User: The target is a VOC domain-containing protein from Pseudomonadota: MAAKVHHVGISVPDLDRAVKFFADVFGVTSAKVESDEVRNLYLEFENFTLQITEDPGRLYGETFGRLDHIAITVDDLDTTVQRLQDHDVAMVWEKPVRVGDVRCNFTRRQGGVGVVFQLSDEHGATHPSQEFHPGMMTDLIEEP

The starting nanobody, numbered sequentially, is: EVQLVESGGGLVQAGGSLRLSCVASGISVQNEEWAWYRQPPGNERDWVATIEDDETIEADSVKGRFTVSRDNAKNTLYLQMNSLEPEDTATYYCWDRWLNIWGQGTLVTVSS

Modelled complex:
């Protein structure tokens, strides 16, 4: 079994502030913006992708962002879910949901190791329960 | 097929109340992370309130007036809106965070 981290997700209340922070502090300038009614930004580090979701509906306290989820691609979602349940980690859905060419499920935020795992595989299905159509993505970043 | 359908909008006098419903099909609302957003006429869609398990968070503009809840048996998310004001006039949408899907919306009009 070869589990791979696909991306790490953080949520922020203000995406523009987050973009500025990562550009200023880490020099990350390669990004893909997915803009729908809720904005997502995918920052490309040399070896890894960070997803930043603008989500004002979270509790940030004194931080301007928080860890949201870790996305892991696995060989077999059904087997991985069974192992999670054997360790008393509950899933968001009883059955996986198809998103495009992948099946996915999430661990519950409450419980487990204190982080949501987004789990996916490319196990074939004849008909997905829902297909996602992400909003139009733009690469435009406004200059200061 | 996962679908979200809002209902319960309408015309109401200022100071009145409405309860909006968002019925989900194809997934369970029980363990999901859900939110209500609203889009005032001619404006951007704004966050209203979130429910995450049993925790709720409301925008400052609606805090103390709006309450979210869910009924797992009916697979339905609710937004109870009290003490309505004309600035609450908007199309209200429910949003499933993990699937990033929206309902079609329900219009709320608050008259003076």

Expert: All structures and binding outcomes here are computed predictions, not measurements.

User: The first step is N31->L + L99->G. Binder N31 rests against target V92 and R108, and binder L99 against target W93, V97 and F132. Should I expect a boost in binding?

Expert: No, expect a decline, so the starting design remains the baseline. The pose shifts, with L31 only grazing target R109 and G99 grazing V92, W93 and R108. Binder I27 and E32 trade target W93 for R108. Lost hydrophobic contact around W93 may be the cost.

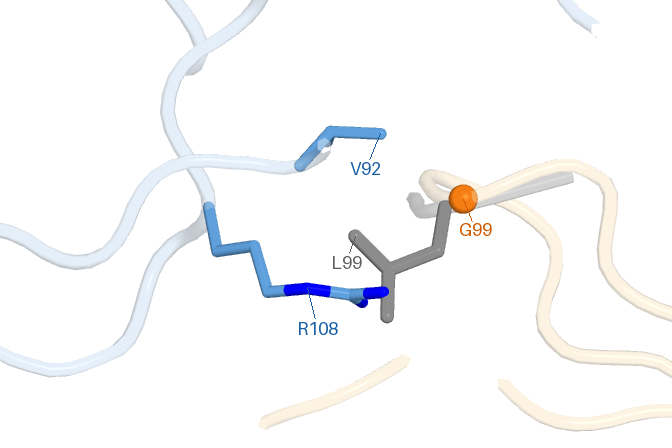
L99->G near target V92 and R108, with the old binder overlaid on the new pose; the old side chain is gray, the new residue orange and the target blue. Each close-up shows one of several predicted models, with close polar atoms joined by dashes; the description keeps to bonds found in a majority of the models.

User: In N31->L + T50->K, N31 again starts on target V92 and R108, while T50 hydrogen-bonds to the backbone of target G57. Is the variant predicted to bind more poorly than the baseline?

Expert: Yes, it is. L31 keeps only target R108. K50 forms a salt bridge with target D55, but binder E33 and I57 both lose target R58, which may outweigh the new charge pair.

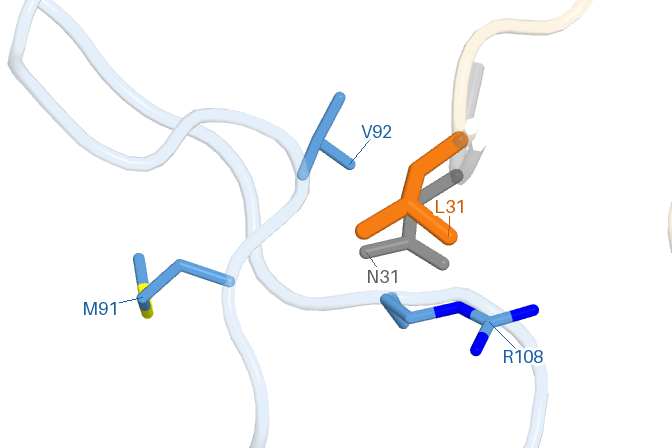
N31->L beside target M91, V92 and R108.

User: T50->L + N100->L replaces the threonine bonded to target G57 and an asparagine that skims target D36, N40 and F132. Is an improvement predicted?

Expert: No, it is roughly equal, and the baseline stays. In a shifted pose, L50 meets target R58 and L100 meets N40, while binder E52 loses its salt bridge to target R66. Gains and losses seem to cancel.

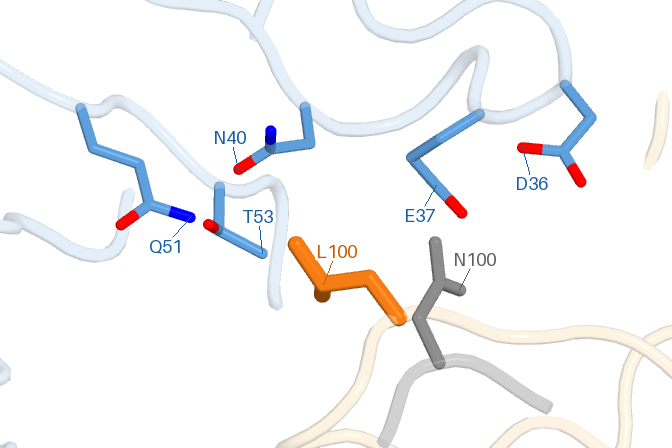
N100->L among target D36, E37, N40, Q51 and T53.

User: Binder S28 just brushes target W93, and W98 lies against target D68, H69, W93, F106 and V116. With S28->E + W98->H as the only difference, would binding stay the same?

Expert: No, it is predicted to increase, and this becomes the baseline. E28 contacts target E94 despite their like charges, and H98 sits on target V92, W93 and F106. Three salt bridges disappear elsewhere, so the contacts do not readily explain the gain. The longer reach at 28 or the smaller ring at 98 could contribute.

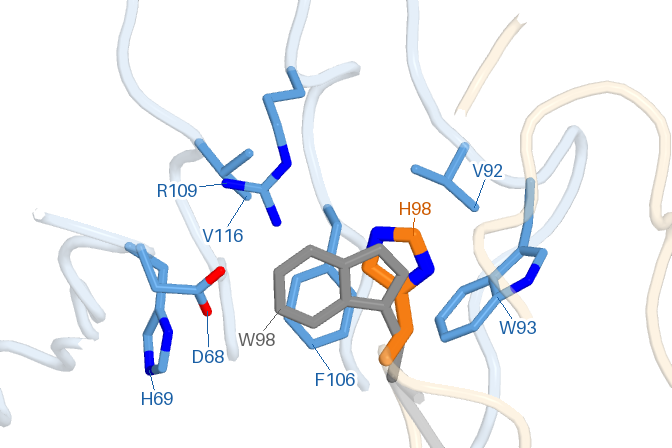
W98->H with target D68, H69, V92, W93, F106, R109 and V116.

User: Binder T50 now leans on target G57, and N100 scarcely reaches target V38 and N40. Does T50->S + N100->Q make a stronger binder or a weaker one?

Expert: A stronger one, by prediction, and both swaps carry forward. S50 hydrogen-bonds to the target G57 backbone, Q100 bonds to target N40 and T53, and binder E52 regains target R66. Glutamine's extra methylene plausibly brings its amide within reach of those strand residues, though the serine may share the credit.

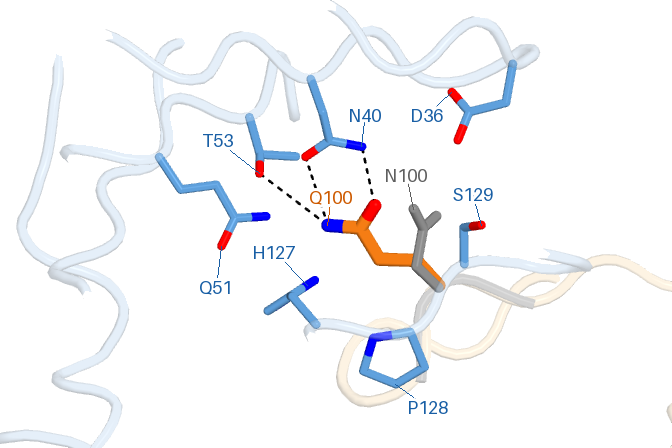
N100->Q with nearby target residues including D36, N40, Q51 and T53.

User: Binder N31 touches target V92 and hydrogen-bonds to R108, while E33 forms a salt bridge with target R109. Should I expect N31->F + E33->H to boost binding?

Expert: No, expect a decline. F31 finds no stable partner, and H33 exchanges the salt bridge for a hydrogen bond to target D55. Neighbouring CDR1 contacts rearrange too. Removing two polar partners of the target's arginines is a likely cause.

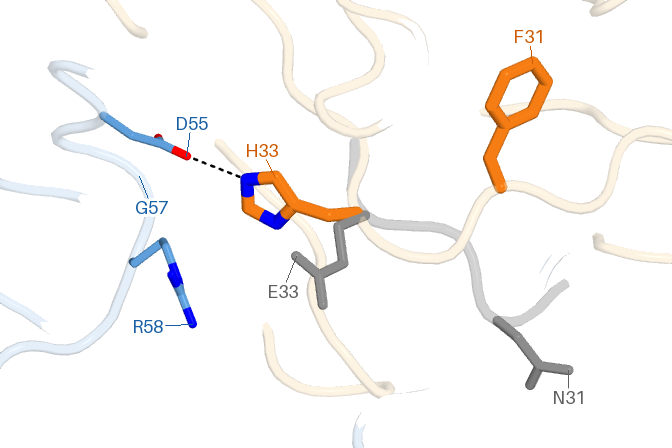
N31->F + E33->H with target D55, G57 and R58, the old binder overlaid on the new pose.

User: Binder E32 contacts target V92 and hydrogen-bonds to W93. Binder R97 pairs with target D55 and bonds to the G57 backbone, but lies against the similarly charged R58. Is E32->G + R97->H predicted to bind more poorly?

Expert: No, more strongly, making it the new baseline. G32 hardly touches target V92, while H97 hydrogen-bonds to target D55, R58 and D68. Binder E33 also recovers its bridge to target R58. A mostly neutral histidine, able to donate and accept hydrogen bonds, may suit this mixed-charge patch, although neither swap is tested alone.

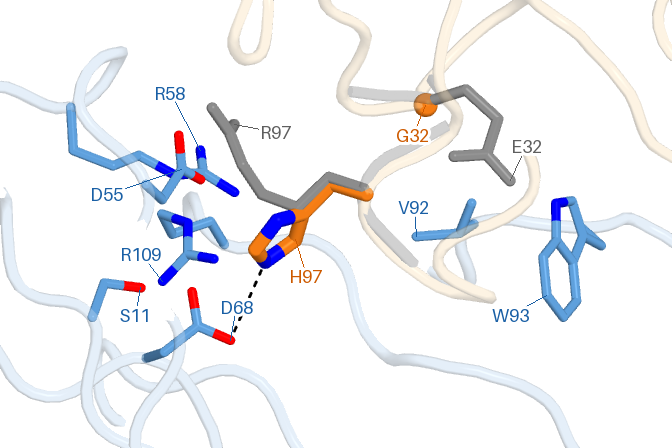
E32->G + R97->H with target S11, D55, R58, D68, V92, W93 and R109.

User: G32->K + S50->M changes the glycine skimming target V92 and the serine resting on target G57. Is that predicted to improve on the baseline?

Expert: No, it is a large step backward. K32 has no lasting contact, M50 lies on target R58, and binder N31, E52 and D53 lose links to target R108, R66 and Q110, respectively. Positive charge near the target's arginines may be unwelcome. Bulk at 50 is a less certain cause, since leucine there was tolerated in an earlier pairing.

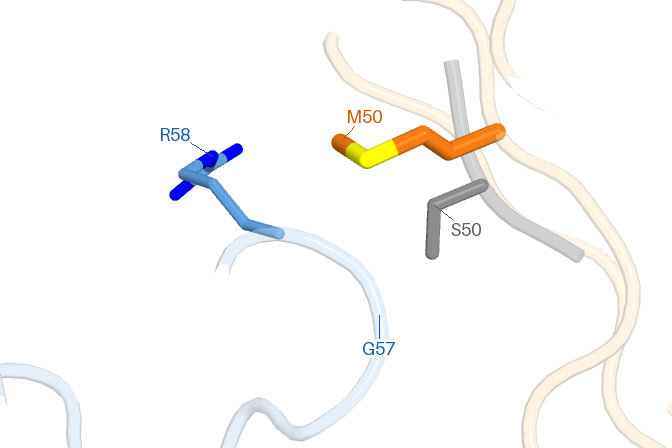
S50->M beside target G57 and R58.

User: Binder E28 lies against target W93 and E94 and bonds to the E94 backbone, while I57 covers target R58 and L59. Would E28->S + I57->K leave binding unchanged?

Expert: No, predicted binding decreases. S28 only brushes target W93, and K57 hydrogen-bonds to the backbone of target P56 and R58. Those bonds apparently cannot replace the glutamate's reach and the isoleucine's nonpolar contact.

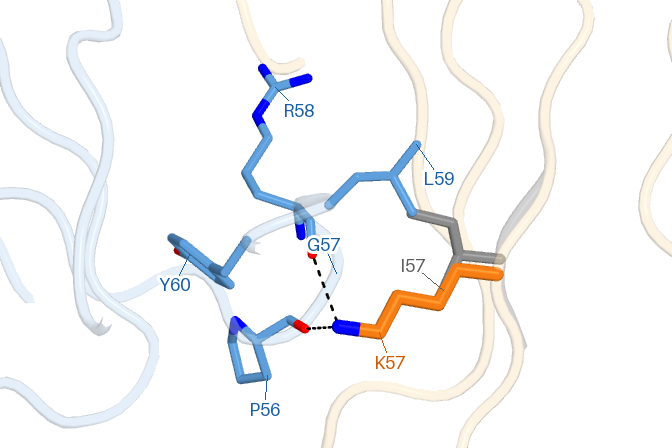
I57->K along target P56, G57, R58, L59 and Y60.

User: Binder D53 pairs with target R108 and touches Q110, and H97 bonds to target D55, R58 and D68. Is D53->K + H97->W stronger or weaker than the baseline?

Expert: Weaker, as modelled. K53 keeps target Q110 but loses the salt bridge. W97 reaches target H69, F106 and V116, yet retains only the D68 hydrogen bond. Reversing a charge beside target R108 and thinning the polar network could each hurt.

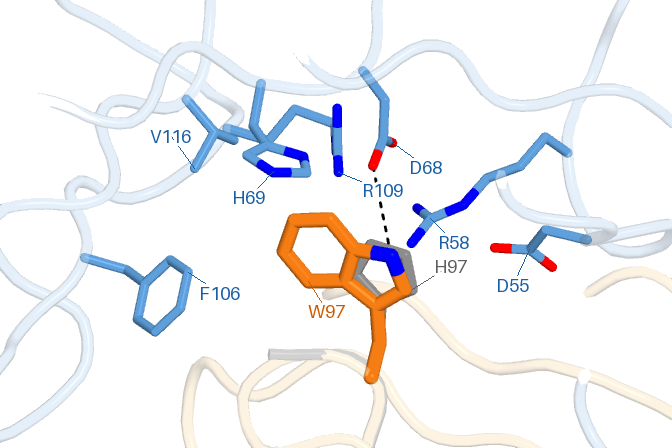
H97->W among target D55, R58, D68, H69, F106, R109 and V116.

User: Binder E28 holds target W93 and E94, and E33 bridges target R58 and R109. Should I expect a boost from E28->R + E33->Q?

Expert: No, expect a steep decline. R28 merely grazes target W93 and forms no salt bridge with E94. Q33 makes only faint contacts, and binder E52 loses its bridges to target R58 and R66. This suggests that the arginine cluster needs acidic partners, though the lost backbone bond at 28 may matter too.

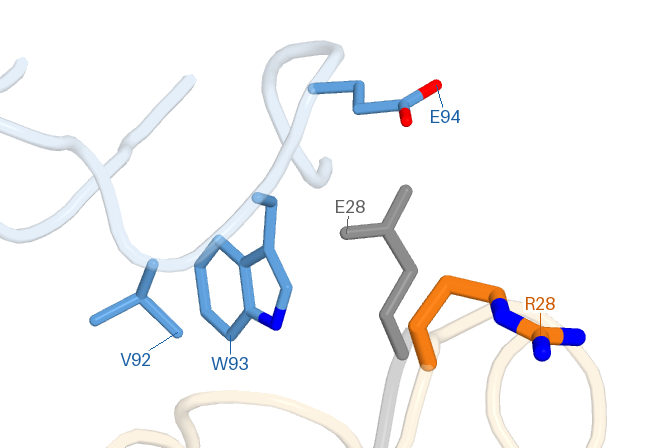
E28->R beside target V92, W93 and E94.

User: Binder G26 just reaches target V97, and N31 touches target V92 and bonds to R108. Is G26->K + N31->D predicted to bind more poorly?

Expert: No, predicted binding is comparable, so the baseline stays. K26 has no settled contact, while D31 keeps target V92 and forms a salt bridge with R108. Aspartate seems a workable substitute, with any benefit perhaps offset as binder I27 and E28 lose target V97 and W93.

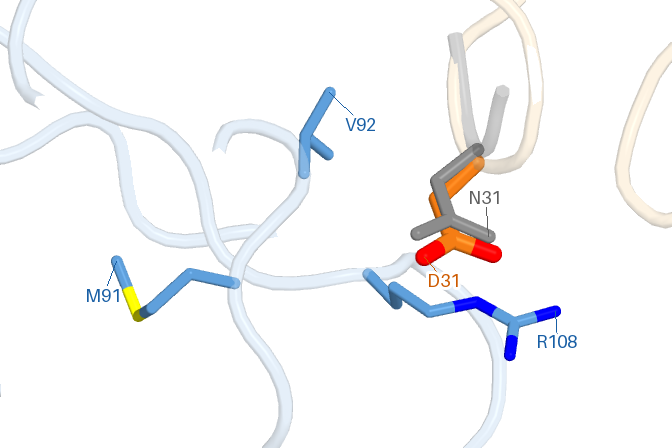
N31->D beside target M91, V92 and R108.

User: E28->D + D53->E shortens the acid on target W93 and E94 and lengthens the one on target R108 and Q110. Is an improvement predicted?

Expert: No, it is roughly equal and is not kept. D28 still bonds to the target E94 backbone. E53 still pairs with target R108 and adds a bond to the R109 backbone. Preserving the main polar links probably explains the tolerance.

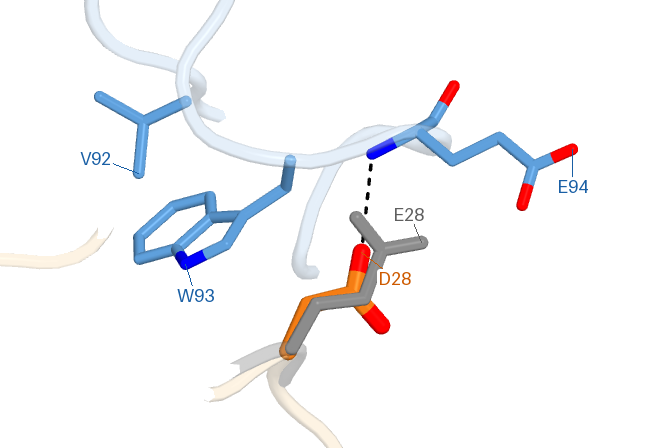
E28->D beside target V92, W93 and E94.

User: Binder E28 contacts target W93 and E94, and H98 sits on target V92, W93 and F106. Would binding remain the same with E28->G + H98->I?

Expert: No, it is predicted to fall sharply. I98 touches the same three residues, but G28 loses target E94, and binder E52 loses its bridges to target R66 and R109. A looser CDR1 or a branched side chain replacing a flat ring may unsettle the wider interface.

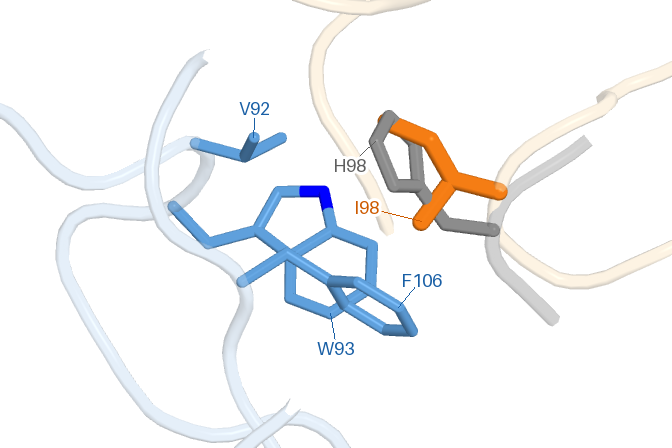
H98->I against target V92, W93 and F106.

User: S50->N + H98->E replaces the serine on target G57 and the histidine on target V92, W93 and F106. Is the result stronger or weaker?

Expert: Weaker, by prediction. N50 hydrogen-bonds to target D55 and the G57 backbone, while E98 keeps target W93 and F106 but loses V92. Placing a carboxylate against that nonpolar patch is a plausible penalty.

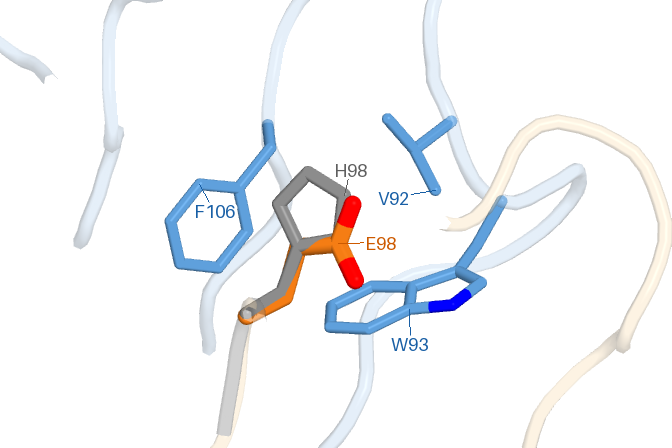
H98->E against target V92, W93 and F106.

User: Which design is best overall?

Expert: The one carrying S28->E + E32->G + T50->S + R97->H + W98->H + N100->Q. It is predicted to bind far better than the start, with a confidently modelled interface: EVQLVESGGGLVQAGGSLRLSCVASGIEVQNGEWAWYRQPPGNERDWVASIEDDETIEADSVKGRFTVSRDNAKNTLYLQMNSLEPEDTATYYCWDHHLQIWGQGTLVTVSS

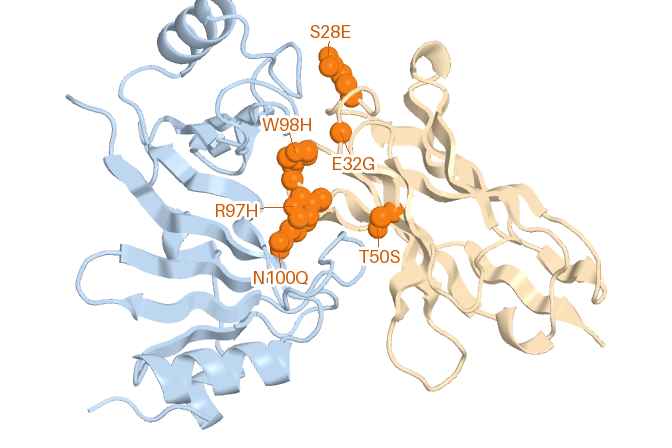
The final complex, with the target pale blue, the binder pale orange and side chains that differ from the start as orange spheres.

User: What does this target want from a binder?

Expert: The predictions favor acids at binder positions 33, 52 and 53, facing target R58, R66, R108 and R109. They also favor an acid at 28 that reaches the target E94 backbone, and asparagine or aspartate at 31 beside target R108.

In CDR3, they favor histidine at 97 among target D55, R58 and D68, a compact ring at 98 on target V92, W93 and F106, and glutamine at 100 for target N40 and T53. Nonpolar contacts complete the interface: binder I27 and L99 on target W93, W47 and I57 along the target's 56 to 59 loop, and W95 and W102 on target V38. The best design keeps positions 32 and 50 small.

Because the swaps come in pairs, these individual preferences are inferences. The predictions argue against adding positive charge near the target's arginines, removing their acidic partners, putting large hydrophobic residues at 31, or stripping the side chain from 28 or 99.